# Shaping an antibody Fv against an anti-sigma factor antagonist

An isoleucine projects from a helix of the target, flanked by a glutamate and a serine, and both chains of the starting antibody Fv lean on it. The target is an anti-sigma factor antagonist from a Rhodospirillales bacterium. All structures and binding effects here are predictions from modelled interfaces, not measurements.

Target sequence: MDLPSETTGDIVIISPAGRIDHNSAEVFTDAIVSHVDNCAESNQKAIIDMSGVTYMSSVGLRALMIAAKRSKELDVQIVVAGMQPEMKEIFEISRFHLIFDTYASVFDATTELSQ

Starting Fv: VH: EVQLVESGGGVVQPGRSLRLSCAASGFTFSKYNMHWVRQAPGKGPEWVAVISGSGDATHSADSVKGRFTISRDNSFNTLYLQMNSLGPEDTAVYYCAREEPFDLDGYPHLPLGFWGQGTLVTVSS VL: QSVLTQPPSVSGAPGQRVTISCTGSSSNIGAGNDVHWYQQLPGRAPKLLIFDNNKRPSGVPDRFSGSKSGTSASLAITGLQTEDEAYYYCQSIDDSTFRWVFGGGTKVTVL

H: and L: mark the binder's heavy and light chains, and residues without a prefix belong to the target. Numbering is sequential along each chain. Each mutant is built on, and compared with, the working design, meaning the best so far.

## L:N33->D and L:F98->I

This form of the binder is predicted to grip the target more tightly, and it becomes the working design. In CDR-L1, L:D33 only grazes S58 and V59, as the asparagine did. In CDR-L3, L:I98 stays against Y55 and I90 but gives up I93. Elsewhere, H:L104 reaches I99, H:P108 reaches M65, and L:D95 gains a hydrogen bond to the H22 backbone. The benefit may be indirect, and neither change can claim it alone.

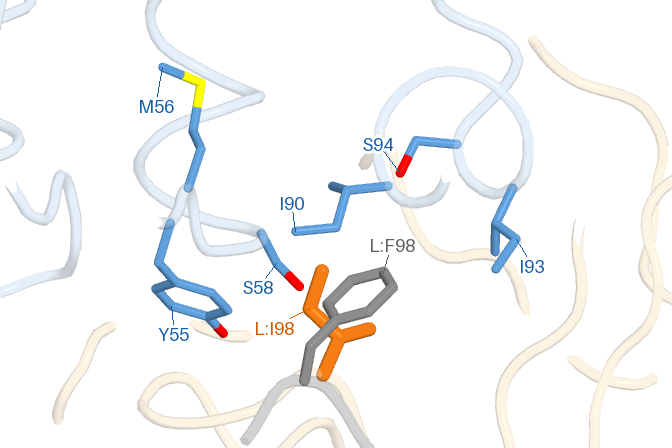
L:F98->I near Y55, I90 and I93, with the old side chain gray, the new one orange and target residues blue. Each close-up shows one of several predicted models, with close polar atoms joined by dashes; the description keeps to bonds found in a majority of the models.

## H:N33->Y, L:A31->F and L:D33->Q

Predicted binding falls sharply. The tyrosine, in CDR-H1, trades a hydrogen bond to the I93 backbone for one to the E92 backbone. L:F31 leaves H22 for V59, and L:Q33 makes only glancing contact. H:S54 loses its bond to E92, suggesting that the larger residues displace their neighbors.

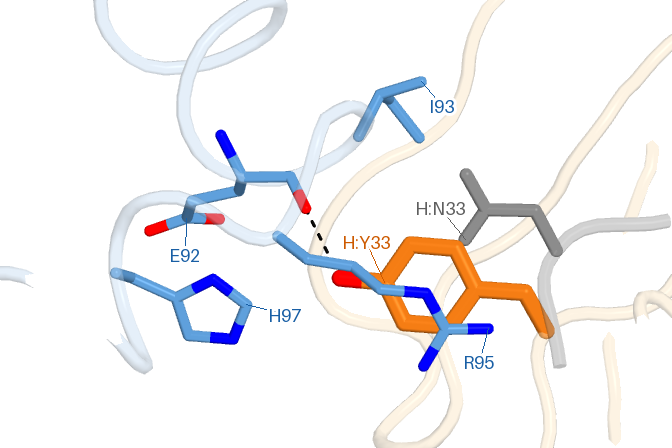
H:N33->Y beside E92, I93 and R95.

## H:H109->Q, L:I98->F and L:R99->A

With these in place, the binder is expected to bind better, and all three are carried forward. The restored L:F98 spreads across Y55, S57, S58, L61 and I90, a broader surface than isoleucine covered. In CDR-H3, H:Q109 keeps histidine's hydrogen bond to S58 but drops the one to S94. L:99 has no lasting contact either way. The ring is a plausible contributor, though the earlier gain came with its removal, so context seems to matter.

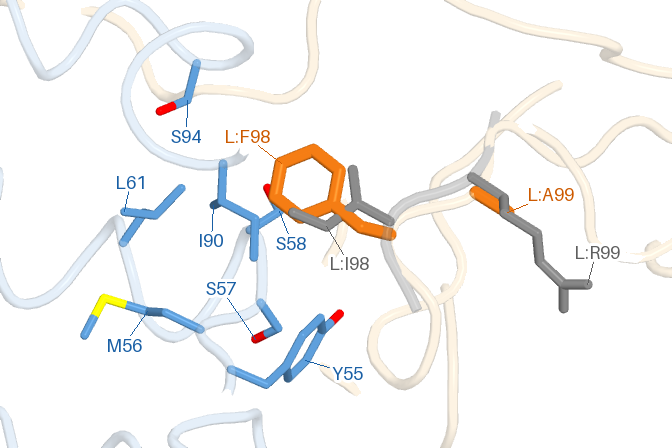
L:I98->F and L:R99->A, with Y55, S57, S58, L61 and I90.

## H:P108->Y and L:D95->N

The modelled grip loosens, and the pair is set aside. H:P108 rests against S58, L61 and F96, whereas tyrosine keeps only S58. L:N95 removes a like-charge pairing with D21, but also loses aspartate's hydrogen bonds to H22 and the V59 backbone. Relieving that repulsion apparently does not cover the combined losses.

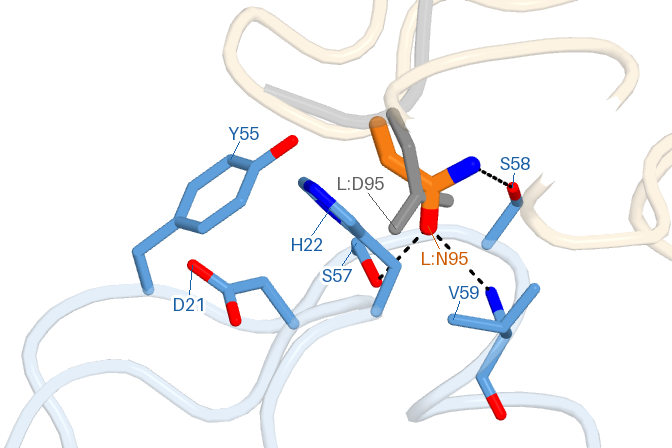
L:D95->N among D21, H22, S57 and V59.

## H:Y107->F and L:S26->T

Predicted binding is about level, so the working design stands. H:F107 stays against R62 and releases M65, which H:P108 picks up. L:T26 keeps the hydrogen bond to H22, consistent with a bond made through the binder's backbone. The tyrosine hydroxyl looks dispensable here.

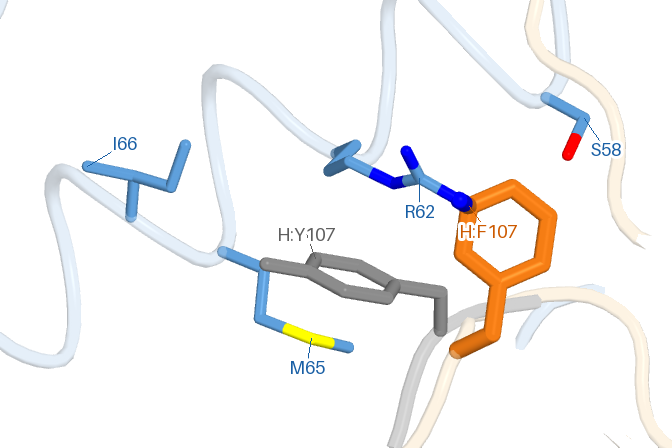
H:Y107->F beside R62 and M65.

## L:S27->T and L:D33->N

This mutant is expected to bind far worse. L:27 loses a faint touch on H22, and L:33 skims S58, V59 and R62 as before. These contacts hardly explain the drop. Nearby, however, L:S26 and L:D95 each lose a hydrogen bond to H22, and removing a negative charge near R62 may also cost something.

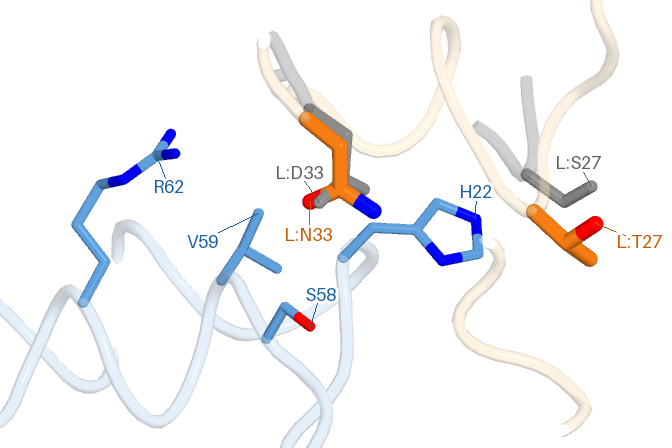
L:D33->N and L:S27->T, with H22, S58, V59 and R62.

## H:S52->R and L:I93->V

The predicted grip is far weaker. In CDR-H2, H:S52 was hydrogen-bonded to E92, while L:I93 only brushed S58. The mutant has no reliably modelled placement, so its contacts cannot be read. Arginine complements glutamate in charge, but may be too long for the space serine occupies.

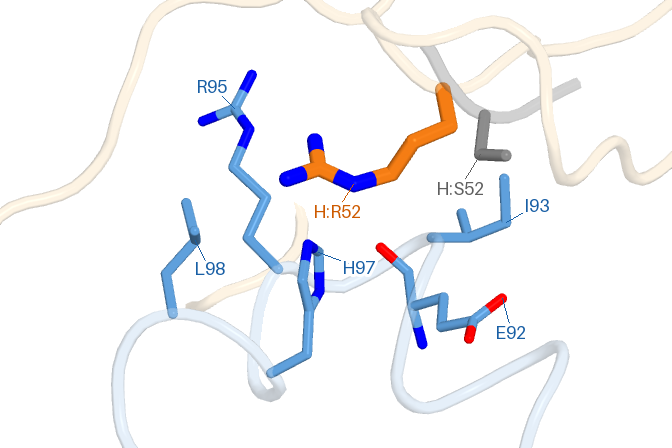
H:S52->R near E92, I93 and R95.

## H:T58->V and L:D33->N

Computed binding drops steeply. H:58 remains at the fringe of E89 and I93. L:N33 gains a hydrogen bond to S58, while L:D95 turns toward S58 and loses its bonds to H22. Every mutant replacing L:D33 has fared much worse, which points to the aspartate, although it was never changed alone.

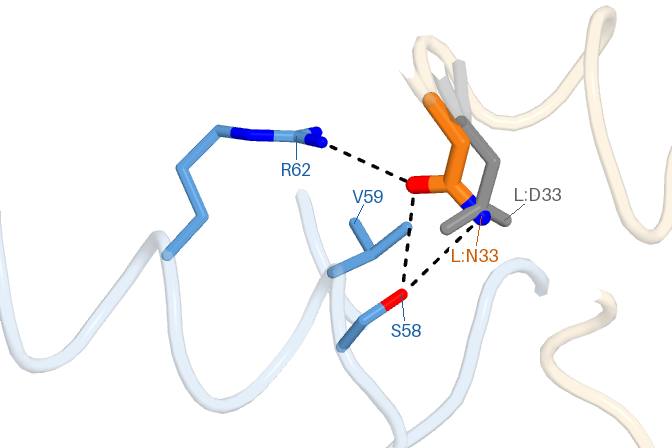
L:D33->N beside S58, V59 and R62.

## H:P101->K, H:Y107->Q and L:F98->L

The binder is expected to bind worse with this trio. H:K101 loses proline's slight contact with R95. H:Q107 hydrogen-bonds to R62 instead of lying against R62 and M65. L:L98 keeps the backbone bond to Y55, but of the surface the ring covered it retains only I90. Reduced packing is a likely cause.

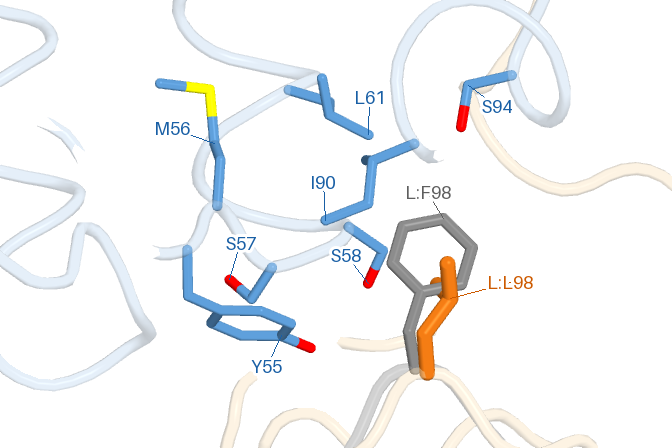
L:F98->L among Y55, S57, S58, L61 and I90.

## H:V50->I and L:F98->R

This form is predicted to hold the target less tightly. H:I50 sits against I93 just as valine did. L:R98 forms a salt bridge with E89, but abandons Y55, S57, S58 and L61, and L:D95 loses its bonds to H22. The new ion pair appears to be poor compensation.

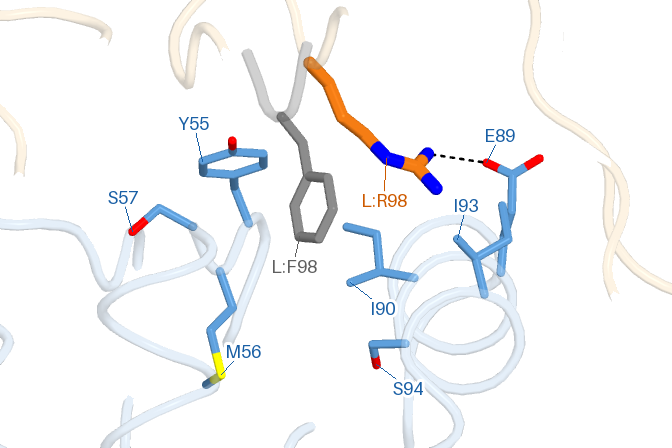
L:F98->R near Y55, E89 and I90.

## H:P101->K and H:Q109->K

Modelled binding is essentially flat, and neither lysine is kept. H:K101 skirts R95 as proline did. H:K109 loses the hydrogen bond to S58, but H:Y107 now bonds to S58 and R62, perhaps making up the difference. This tolerance of H:K101 also suggests that its earlier partners caused that mutant's decline.

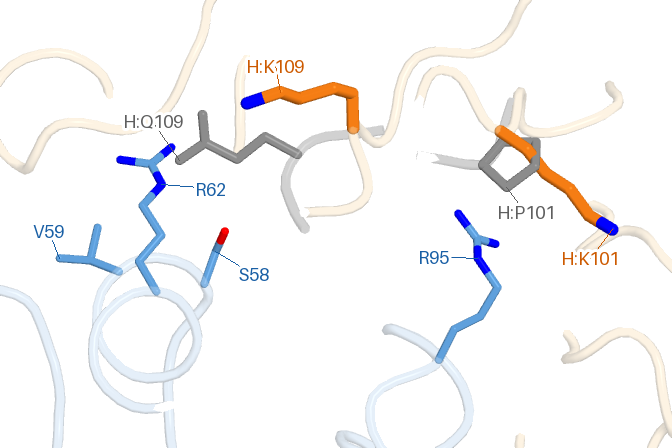
H:Q109->K and H:P101->K, with S58, R62 and R95.

## H:P101->W and L:A31->N

Here the binder is expected to bind worse. Tryptophan settles against R95, and L:N31 swaps alanine's packing against H22 for a hydrogen bond to its backbone. Meanwhile L:S26 loses its own bond to H22 and H:A57 leaves E89. The new contacts seem to come at the expense of existing ones.

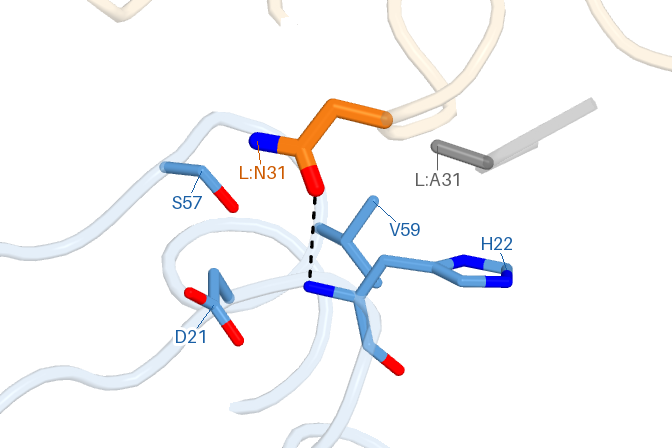
L:A31->N beside D21 and H22.

## H:S52->N and L:S96->G

The predicted grip is about as tight as before, so the working design stays. H:N52 shifts from E92 to I93, and H:S54 also loses its bond to E92. L:G96 preserves the backbone bond to R19, which needs no side chain. The hydrogen bonds to E92 thus appear replaceable.

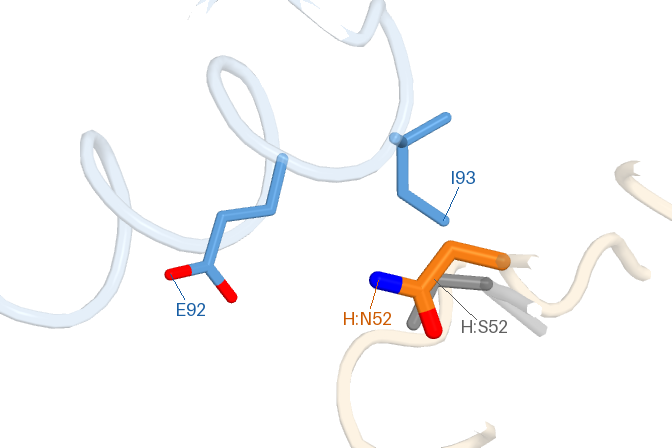
H:S52->N beside E92 and I93.

## H:L110->F and L:W100->R

Predicted binding rises, and this pair joins the working design. H:L110 only grazed R95, whereas phenylalanine lies against S94, and the H:K31 backbone gains a hydrogen bond to R95. L:R100 gives up tryptophan's faint touch on I93 and makes no lasting contact. The ring offers the more visible explanation, though the changes are not separated.

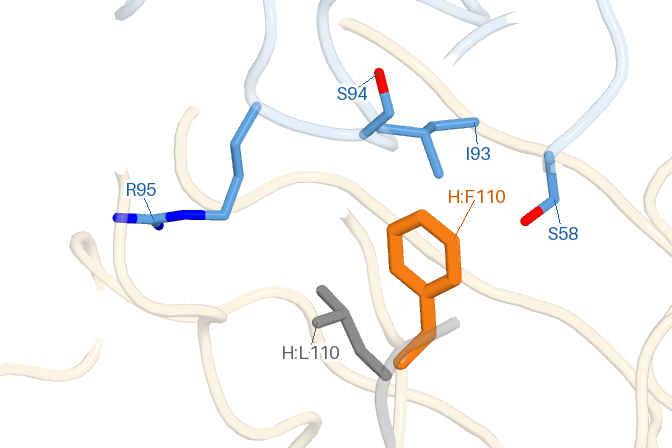
H:L110->F near I93, S94 and R95.

## H:A57->V, H:P108->F and L:G32->M

This mutant is expected to bind much worse. H:V57 meets E89, E92 and I93 as alanine did. H:F108 keeps L61 but trades R62, M65 and F96 for S58 and S94. L:M32 moves onto S58, and L:D33 exchanges its hydrogen bond there for a salt bridge with R62. Both aromatic replacements of H:P108 lose F96, suggesting that compact proline fits this hydrophobic patch better.

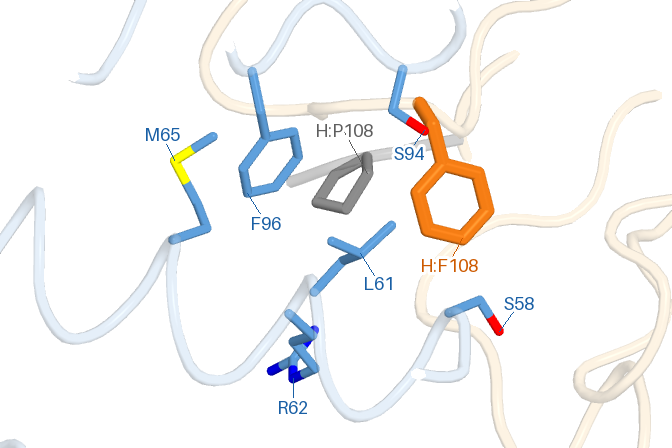
H:P108->F among L61, R62, M65 and F96.

## H:Y107->R and L:R100->F

The modelled grip is about the same, and the pair is not kept. Tyrosine lay along R62, M65, I66 and K69, while arginine keeps only R62, a like charge. The contacts do not explain why this costs so little. L:F100, like the arginine it replaces, stays clear of the target.

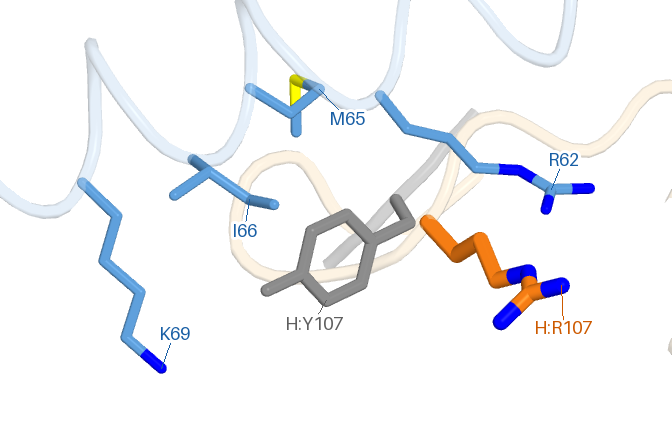
H:Y107->R beside R62, M65, I66 and K69.

## H:T58->F, L:S26->Y and L:F98->H

Computed binding goes down, and the working design stands. H:F58 gains a backbone bond to E89, but L:Y26 loses the one to H22. L:H98 adds hydrogen bonds to S58 and the M56 backbone while leaving L61, and L:D33 loses its bond to S58. The more polar ring may suit this partly hydrophobic spot less well, or the loss at H22 may be responsible.

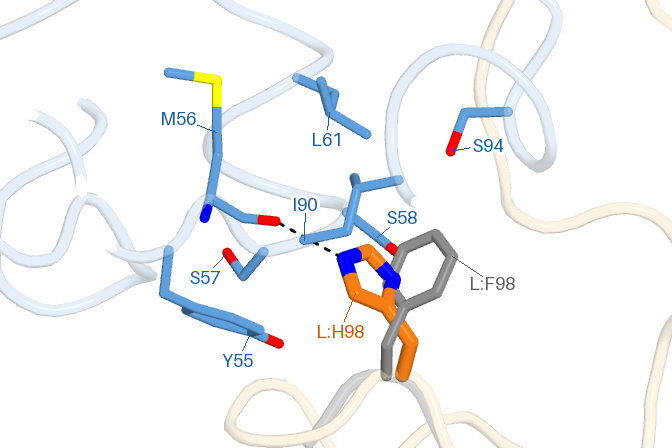
L:F98->H among Y55, M56, S58 and L61.

## The resulting design

The best design carries H:H109->Q, H:L110->F, L:N33->D, L:R99->A and L:W100->R, with L:F98 back as it began. It is predicted to bind far better than the starting Fv, with a confidently modelled interface.

Final Fv: VH: EVQLVESGGGVVQPGRSLRLSCAASGFTFSKYNMHWVRQAPGKGPEWVAVISGSGDATHSADSVKGRFTISRDNSFNTLYLQMNSLGPEDTAVYYCAREEPFDLDGYPQFPLGFWGQGTLVTVSS VL: QSVLTQPPSVSGAPGQRVTISCTGSSSNIGAGDDVHWYQQLPGRAPKLLIFDNNKRPSGVPDRFSGSKSGTSASLAITGLQTEDEAYYYCQSIDDSTFARVFGGGTKVTVL

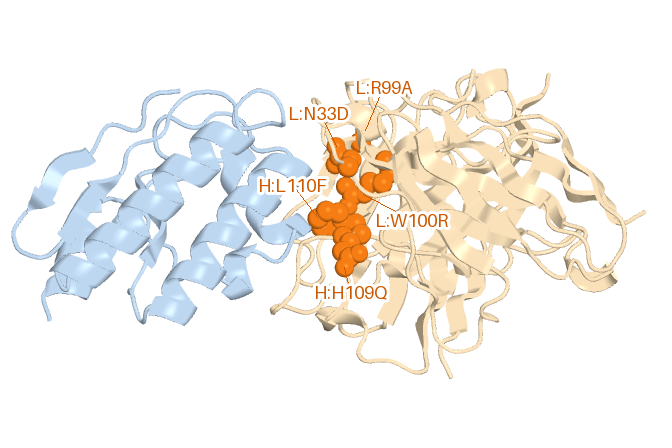
The final complex, with the target pale blue, the binder pale orange and side chains that differ from the start as orange spheres.

## What this target wants

The predictions favor nonpolar cover for the helices: H:V50 and H:A57 around I93, a compact proline at H:108 against L61, M65 and F96, and phenylalanine at H:110 against S94. At L:98 they lean toward phenylalanine, over S57, S58 and L61, although isoleucine also appeared in an improved mutant.

Along the polar edge they favor aspartate at L:33, near S58 and R62, and at L:95, where it bonds to H22 and S57 despite nearby D21. Small residues at L:26 and L:31 seem to preserve the contacts with H22. H:107, H:109 and L:100 are more forgiving.

The predictions argue against bulky residues at H:33, H:52 and H:108, against removing either aspartate, and against accepting a new salt bridge or hydrogen bond at the cost of established packing. Because the changes came in groups, each of these preferences remains an inference.